The target was a bacterial phosphoglycolate phosphatase, an enzyme that removes the phosphate from 2-phosphoglycolate. The site addressed by the binder, a 64-residue helical minibinder, was a surface of helices and loops on which aromatic and aliphatic side chains lay among charged ones. All structures and effects described here were computed, and none was checked by experiment.

Target sequence: MSVLKINGSIIETVIFDFDGTLAKLNIDFQRMREEVVKIIASYGIQTNLFKTNFVLEMINLATDILNSNSPQKAKMLREKAMTFIENIELRAAEEGELFAHTRELLTFLKAHNISRAVVSRNCEKAIFKAFPDILSYCDAVVCRDLVKNVKPNPHHLHTVMEKIKGTPTSTLMVGDHPLDIETGRQAGTFTAGVLTGHFQEIDFLRAGADLVLPRAVDLIKIIS

Starting binder sequence: MSEEAIERFEELLREIAIYYPLEHLDRIAEYAYEFREDRPDGDPDEVFNEALDEVDRKFPIHSY

The two are predicted to dock like this:
């Protein structure tokens, strides 16, 4: 039986990011960010000193600021902001679609006794709305809802590996963002970047990816 | 431009590097230097965040 090898190591598990890797959901991140900024401002916090414009990190920073003096306001801010972004994510999932060959890729990996899992900063409801039968193709799906700290925190990947009994040194993390490469490297996995998002090969090489593929389905081509 | 501001911009760029393509990081740096010239006494962190916001507005790129 053909095997997947990366740098001479046999891969027994592949963990995929979802958005931009297995599916195209077209989340309106600009609108999401704009509204989250308004929500944070309504609690008296100015985001002009935040070092990130990424929504989850902004919510965490604002929550941390409020927690020191007003834990109830921190809870209210997080709940309001997270409810809003979930609505955006669910709407995008309704209109989103899997990339061509996503099911073919996952079926091929299963036929080769390679475990498949998903790790995502997206919410669980959105993932299952876009891919209702995902558990017929994947052994685990660990979304934002299931962990305290999402990627790039390596605990997100360790949670996936615990669920599927995977070992870091025989696991490949695949994603369309250097964040996925960083997560995998910190968790001790091999890493592959895919060019189906907003990043170029140089961005993945700079992050230390073990390989770069045009699309996730191109993993089939390197199984020998 | 002061060496202190340059060093702070470099530190801030390293902190966000994982979230942005290299081309975006270059653009953020360019706007930060430009805005610093307009506000030489300004807080480098505030100037940098203005540059970050400008790049996000002109070259929107967000993903999970």
């Amino acid at each position: 039986m053909s095997v997947l090898k990366i740098n001479g190591s046999i891969i027994e598990t592949v963990i995929f990011d979802f958005d931009g890797t297995l599916a195209k959901l077209n989340i309106d991140f600009q609108r999401m960010r704009e509204e989250v900024v308004k929500i944070i401002a309504s609690y008296g916090i100015q985001t002009n000193l935040f070092k990130t414009n990424f929504v989850l990190e902004m919510i965490n920073l604002a929550t941390d600021i409020l927690n020191s003096n007003s834990p109830q306001k921190a809870k209210m801010l997080r709940e309001k902001a997270m409810t809003f972004i979930e609505n955006i994510e669910l709407r995008a999932a309704e209109e989103g679609e899997l990339f061509a060959h996503t099911r073919e890729l996952l079926t091929f990996l299963k036929a080769h006794n390679i475990s498949r899992a998903v790790v995502s900063r997206n919410c669980e409801k959105a993932i299952f709305k876009a891919f209702p039968d995902i558990l017929s193709y994947c052994d685990a799906v660990v979304c934002r809802d299931l962990v305290k700290n999402v990627k790039p925190n390596p605990h997100h990947l360790h949670t996936v590996m615990e669920k599927i009994k995977g070992t870091p040194t025989s696991t490949l993390m695949v994603g369309d963002h250097p964040l996925d490469i960083e997560t995998g490297r910190q968790a001790g996995t091999f890493t592959a970047g895919v060019l189906t998002g907003h990043f170029q090969e140089i961005d993945f090489l700079r992050a230390g990816a073990d390989l770069v593929l045009p699309r996730a389905v191109d993993l089939i081509k390197i199984i020998s | 431009m002061s060496e202190e501001a340059i060093e702070r911009f470099e530190e801030l760029l390293r902190e966000i590097a994982i979230y942005y393509p290299l081309e975006h990081l270059d653009r953020i740096a360019e706007y930060a230097y430009e805005f610093r010239e307009d506000r030489p006494d300004g807080d480098p962190d505030e100037v940098f965040n203005e540059a970050l916001d400008e790049v996000d507005r002109k070259f929107p790129i967000h993903s999970y």

In the starting model, the binder's first helix and the following loop lay against target K51, F54, L179 and F199. Its third helix ran along the target loop from N48 to N53, and its C-terminal tail reached target F29, E89 and R121. Each trial mutated the best binder so far, called the current lead, and was compared with it.

Trial 1 introduced I18A+H62Q+Y64I. Binder I18 had packed against target P178, L179 and E182, and binder H62 against target F29. Binder Y64 had lain among target D19, I27, F29, R121 and N122 and hydrogen-bonded to target E89. Adding these mutations was predicted to weaken binding. The variant had no reliable pose, possibly because shrinking both I18 and Y64 removed packing at separate parts of the interface.

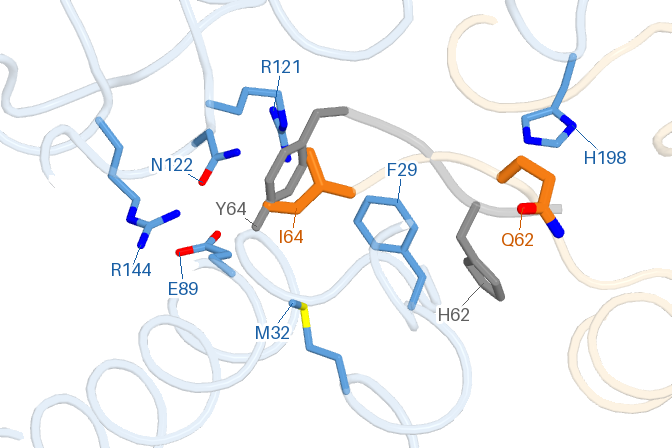
Y64I and H62Q, superimposed on the lead's pose near target F29, E89, R121 and H198, with old side chains gray, new ones orange and target residues blue. Each close-up shows one of several predicted models, with close polar atoms joined by dashes; the text follows the consensus of the predictions, so the two can differ.

Trial 2 paired S63G+Y64I, changing the same tyrosine and a serine that only grazed target F29, F54, H177, H198 and F199. Under this pair, computed affinity went down. Again the binder could not be placed with confidence. Isoleucine has no ring or hydroxyl, and glycine may have loosened the tail further.

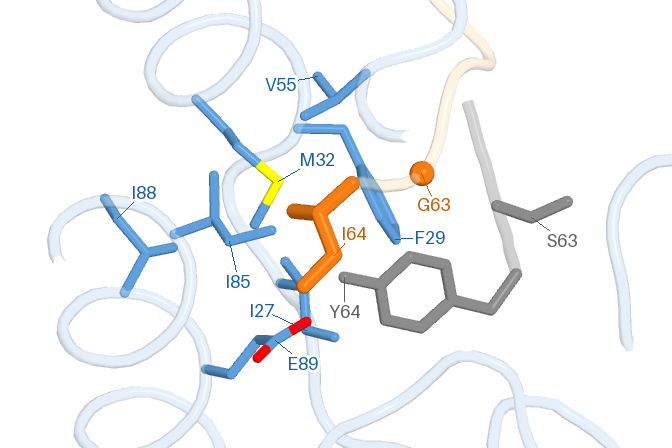
Y64I and S63G, superimposed on the lead's pose near target I27, F29, V55 and E89.

Trial 3 tested P21V+L22Y. Binder P21 had rested on target F199, while binder L22 had contacted target R206 and made a backbone hydrogen bond to target D203. The variant's predicted affinity was lower than that of the current lead. No dependable pose emerged to explain this, although larger side chains may have fitted poorly at the start of the binder's second helix.

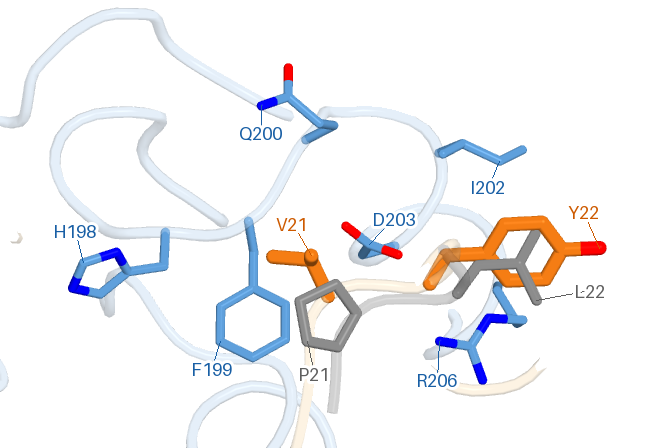
P21V and L22Y, superimposed on the lead's pose near target F199, D203 and R206.

Trial 4 combined E15K+L25Q+H62N. Binder E15 had formed a salt bridge with target K51, binder L25 had brushed target R206, and binder H62 had packed on target F29. The mutations left the modelled binder about as adherent as before, and the lead was retained. Binder K15 had no stable contact, but binder D45 took over the salt bridge, which may have offset the charge reversal. Binder N62 kept target F29 and added packing and a backbone hydrogen bond with target H198.

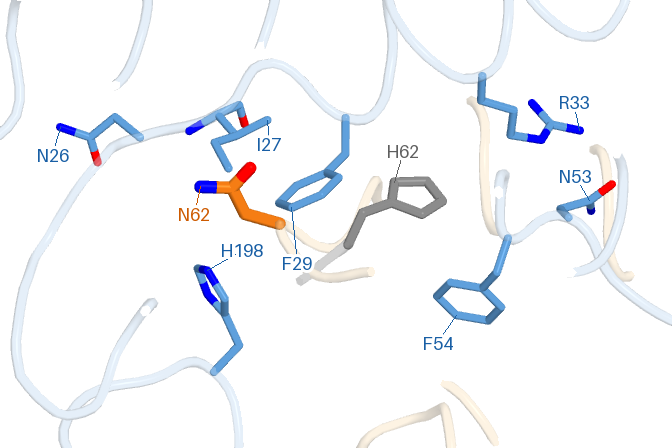
H62N beside target F29, F54 and H198.

Trial 5 introduced P21S+N49A+I61P. Binder P21 had lain on target F199 and binder I61 on target H198. Binder N49, in the third helix, had hydrogen-bonded to the backbone of target N48, L49 and F50. This set greatly improved predicted affinity, and the variant became the current lead.

Binder S21 stayed on target F199, binder A49 kept only its packing on target L49, and binder P61 lay against target F54. Elsewhere, binder I18 gained target P152 and a backbone-to-backbone hydrogen bond with target L179, and binder D45 replaced E15 as the partner of target K51. A small, helix-favoring alanine and a tail stiffened by proline may have let the binder seat better despite the lost hydrogen bonds, but no single mutation could be credited.

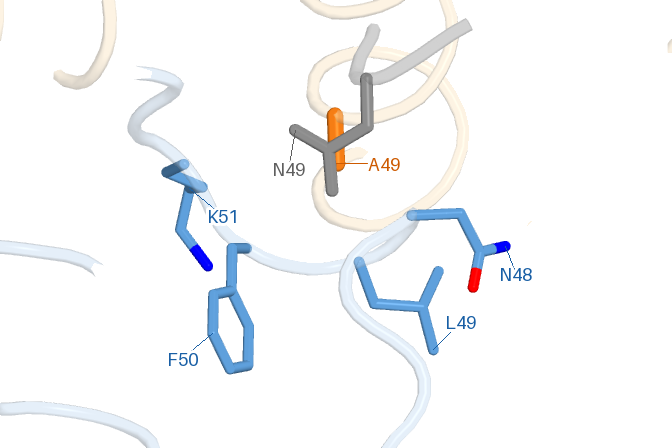
N49A against target N48, L49, F50 and K51.

Trial 6 applied I16V+P61I. Binder I16 had made only marginal contact with target K51, and binder P61 had packed on target F54. Adding the pair was expected to make binding weaker. Binder V16 remained marginal, while the restored I61 touched target R33 as well as F54. Since no contact was lost, proline's value may have lain in restraining the backbone, though I16V could also have contributed.

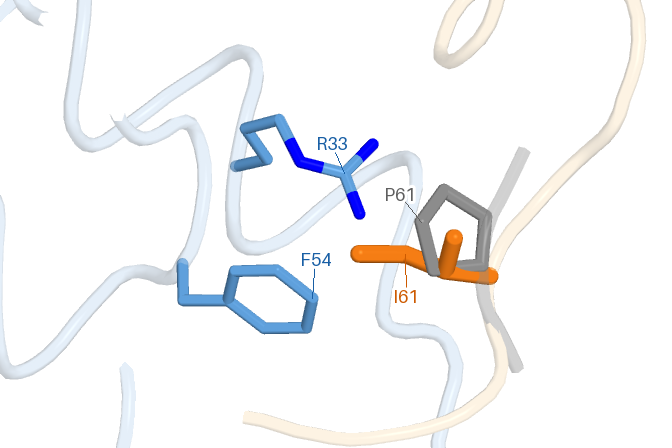
P61I beside target R33 and F54.

Trial 7 tested L52I+H62Q. In the current lead, binder L52 packed on target K51 and binder H62 on target H198. Under these mutations, predicted affinity went up, and both were carried forward into a new lead. Each new side chain kept its predecessor's partner, so the contacts did not explain the gain.

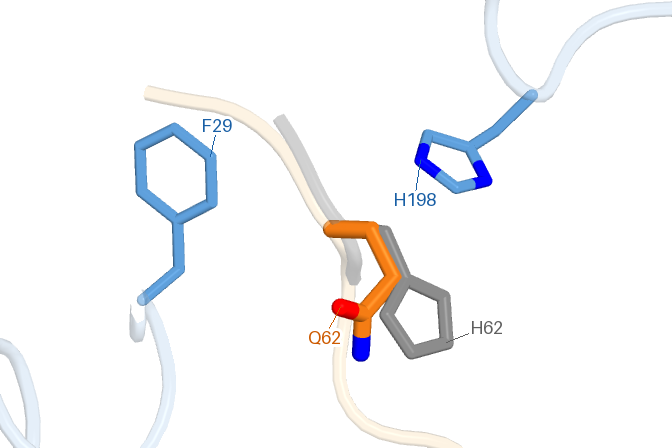
H62Q near target F29 and H198.

Trial 8 combined D53N+S63G+Y64I. In this lead, binder D53 hydrogen-bonded to target N53 and binder S63 to target H177. Binder Y64 packed on target I27 and F29 and hydrogen-bonded to target E89, N122 and, through the backbone, R121. The variant's computed affinity was lower than the lead's. Binder N53 kept its bond and added one to the backbone of target N48. Binder G63, however, lost target H177, and binder I64 shifted toward target M32, V55 and L56, suggesting that the tail was less well anchored.

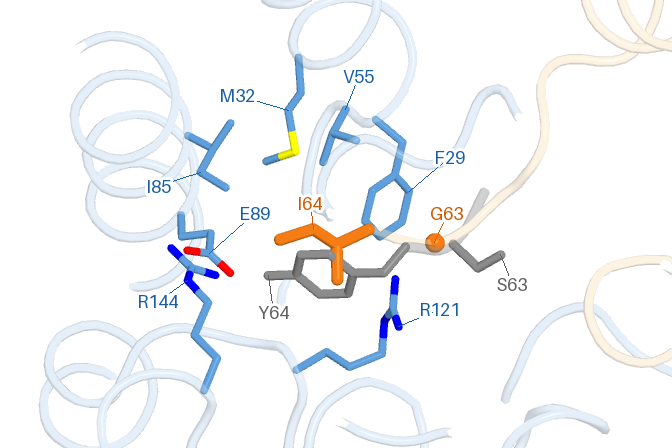
Y64I and S63G among target F29, M32, V55, E89 and R121.

Trial 9 used D53N+Y64I, replacing the same aspartate and tyrosine while retaining S63. The pair rendered the modelled binder neither more nor less adherent, and it was not adopted. Binder N53 again bonded to target N48 and N53, while binder I64 now packed on target F54, R121, H177 and L179. The only difference from trial 8 was the serine, which therefore appeared useful in this background, perhaps by guiding the isoleucine to a better site.

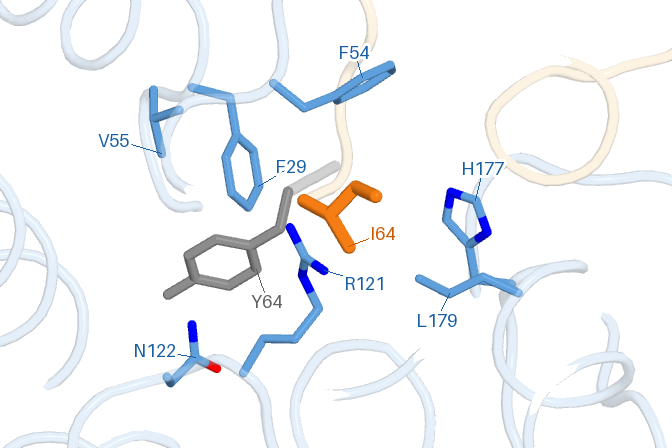
Y64I near target F54, R121, H177 and L179.

Trial 10 introduced Y19N+D53T+Y64D. Binder Y19 had packed on target F54 and L179 and hydrogen-bonded to target E57, binder D53 had bonded to target N53, and binder Y64 had occupied its pocket by target F29 and E89. This set sharply weakened predicted affinity. The binder had no reliable placement. Both tyrosines had given way to small polar residues, and an aspartate at position 64 may also have been repelled by target D19 and E89.

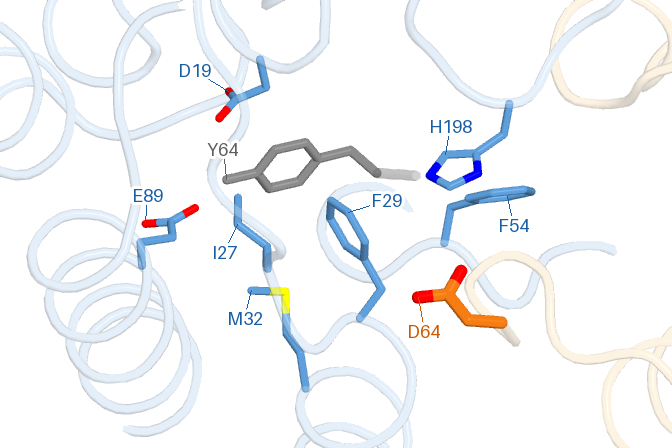
Y64D, superimposed on the lead's pose near target D19, I27, F29 and E89.

Trial 11 tested R14E+L22E. Binder R14 had no persistent target contact, and binder L22 made a backbone hydrogen bond to target D203. Adding the two glutamates was predicted to make little difference to binding, so the lead stood. Binder E14 remained free of the target and binder E22 kept the bond, as was plausible for an interaction made by the main chain.

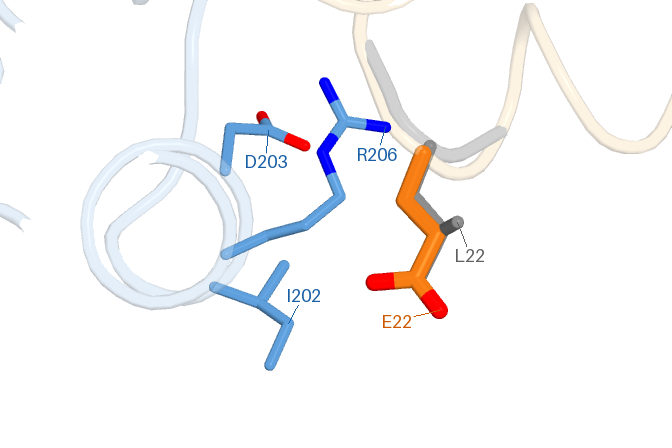
L22E beside target I202, D203 and R206.

Trial 12 paired R57K+Y64I, changing a third-helix arginine with no lasting target contact and the tyrosine bonded to target E89 and N122. Under this pair, computed affinity fell steeply. Binder K57 also stayed clear of the target. Binder I64 retained target F29 and R121 but moved toward target M32, V55 and L56, losing the tyrosine's hydrogen bonds. That shift was the likelier cause, although trial 9 had tolerated I64 in another position alongside D53N.

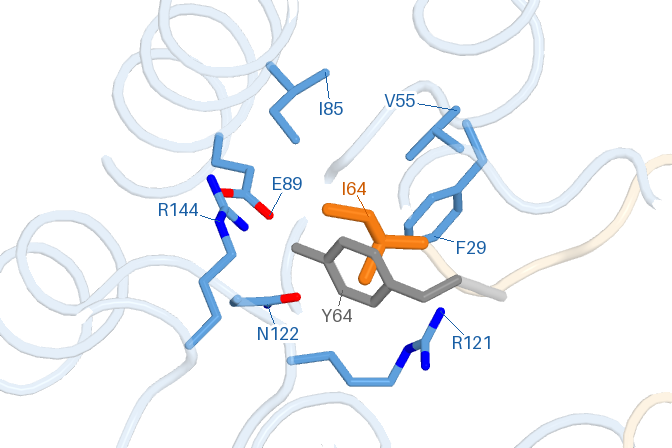
Y64I among target F29, V55, E89, R121 and N122.

Trial 13 combined F35L+D38E+Y64I. Binder F35 and D38, in the second helix, had no steady partners on the target, whereas binder Y64 sat in its pocket. The variant's predicted affinity was far below the lead's. Binder L35 and E38 gained no contacts, and binder I64 made the same ones as in trial 12. This again implicated the tail, although an effect of F35L on the binder's fold could not be excluded.

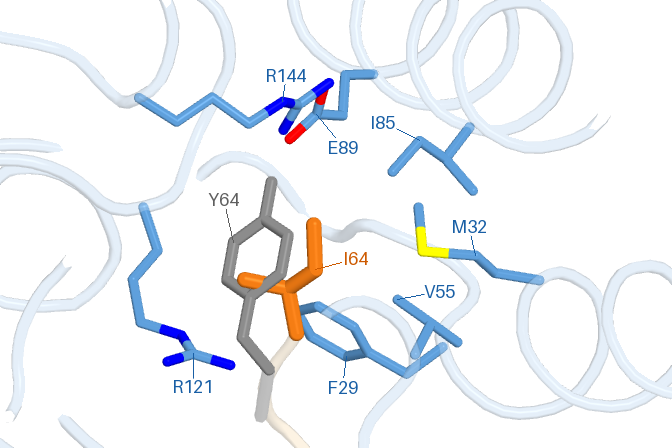
Y64I near target F29, M32, V55, E89 and R121.

Trial 14 applied L12Q+A17G+Y64F. Binder L12 had packed on target K51, binder A17 had made a backbone hydrogen bond to target R206, and the hydroxyl-bearing Y64 had bonded to target E89 and N122. The mutations made the modelled binder much less adherent. No trustworthy pose remained. Phenylalanine kept the ring without the hydroxyl, but glycine and the loss of leucine could equally have destabilized the first helix.

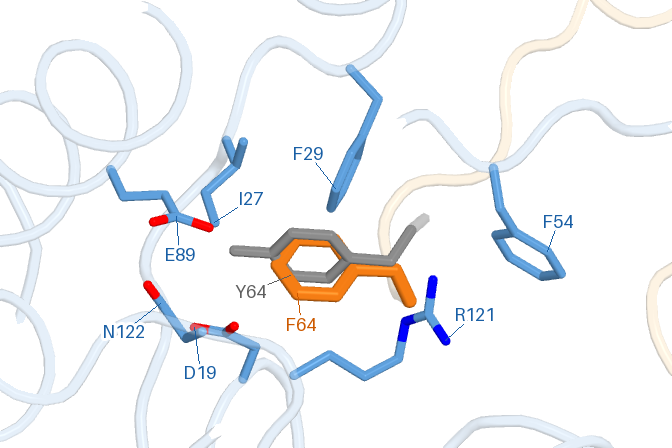
Y64F near target I27, F29, E89, R121 and N122.

Trial 15 tested L25A+D53S+Q62T. Binder L25 had grazed target R206, binder D53 had bonded to target N53, and binder Q62 had packed on target H198. This set greatly reduced predicted affinity. Binder A25 and T62 kept their partners, but binder S53, perhaps too short to reach, lost its contact. Binder P60 and P61 also left target Q30 and F54, respectively, and new contacts from binder E15, Y19 and Y20 apparently did not compensate.

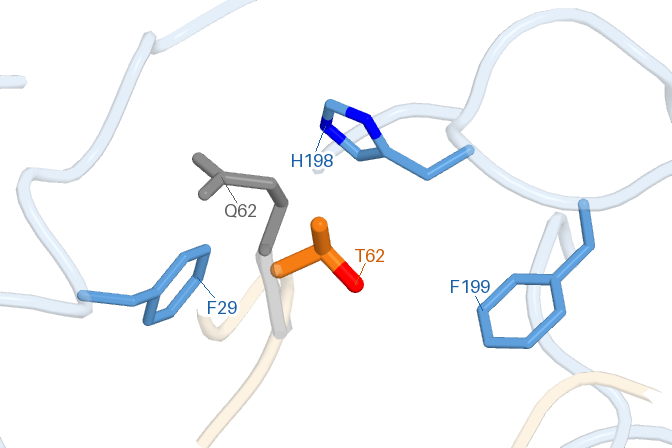
Q62T beside target F29, H198 and F199.

Trial 16 returned to S63G+Y64I, now in a lead where the serine bonded to target H177 and the tyrosine to target E89 and N122. Adding the pair was expected to make binding much weaker. Those bonds disappeared, binder I64 moved to target M32, V55, L56 and I85, and binder Y20 lost target F54. The decline had been milder in trial 8, which differed only by D53N, so that asparagine may have cushioned the changes in the tail.

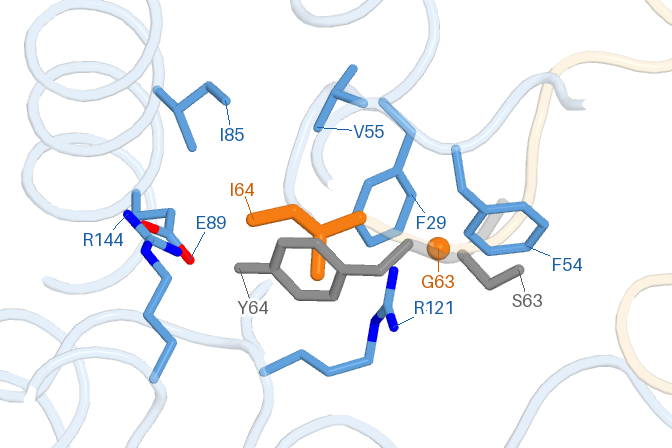
Y64I and S63G among target F29, F54, V55, I85 and R121.

Trial 17 introduced A49R+S63N+Y64K. Binder A49 had packed on target L49, binder S63 had bonded to target H177, and binder Y64 had filled the pocket by target F29 and E89. Under these mutations, computed affinity dropped sharply. Binder R49 hydrogen-bonded to the target loop but approached the like-charged target R33. Binder N63 packed on target F54, and binder K64 formed salt bridges with target D17 and D176. Meanwhile, binder I18 lost its backbone bond to target L179, and binder Y20 and I52 lost packing. The long, charged side chains may have won their polar contacts at the expense of the overall fit.

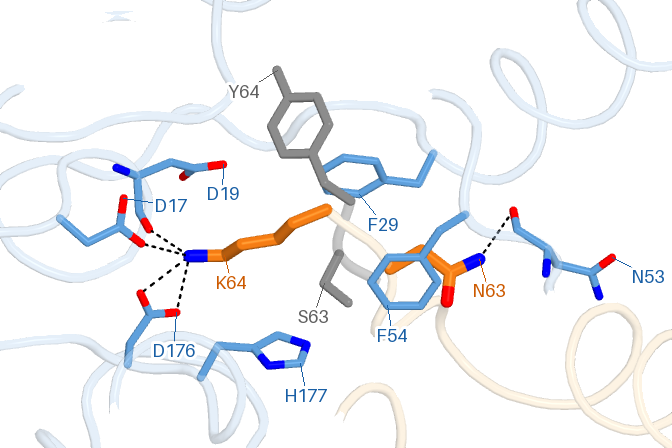
Y64K and S63N near target D17, F29, F54, D176 and H177.

The best design overall came from trial 7 and carried P21S+N49A+L52I+I61P+H62Q. It had a confidently modelled interface and was predicted to bind far better than the starting binder.

Final binder sequence: MSEEAIERFEELLREIAIYYSLEHLDRIAEYAYEFREDRPDGDPDEVFAEAIDEVDRKFPPQSY

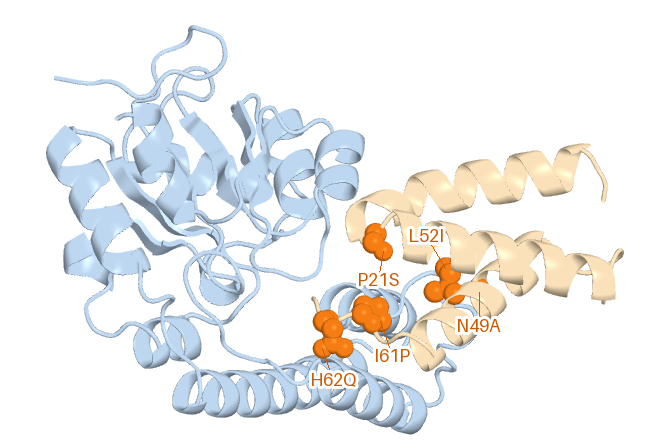
The final complex, with the target pale blue, the binder pale orange and side chains that differ from the start shown as orange spheres.

Although mutations were always tested in groups, the predictions favored a consistent arrangement. In the binder's tail, they favored tyrosine at 64, packing on target I27 and F29 and bonding to target E89 and N122, and serine at 63 facing target H177. These were best preceded by proline at 61 on target F54 and glutamine at 62 on target H198. At the end of the first helix, the best design kept hydrophobic I18 against target P152 and aromatic Y19 and Y20 against target F54, followed by a small serine at 21 on target F199. Binder position 22 bonded through its backbone and accepted leucine or glutamate.

Along the third helix, the predictions favored alanine at 49 against target L49, an acidic D45 and an aliphatic I52 beside target K51, and aspartate or asparagine at 53 to reach target N53. They disfavored combinations that put glycine at binder position 63, shortened positions 18, 19 or 53, or placed arginine at 49 near target R33. Replacing binder Y64 was best avoided, since only D53N+Y64I did so without a predicted loss, and it brought no gain.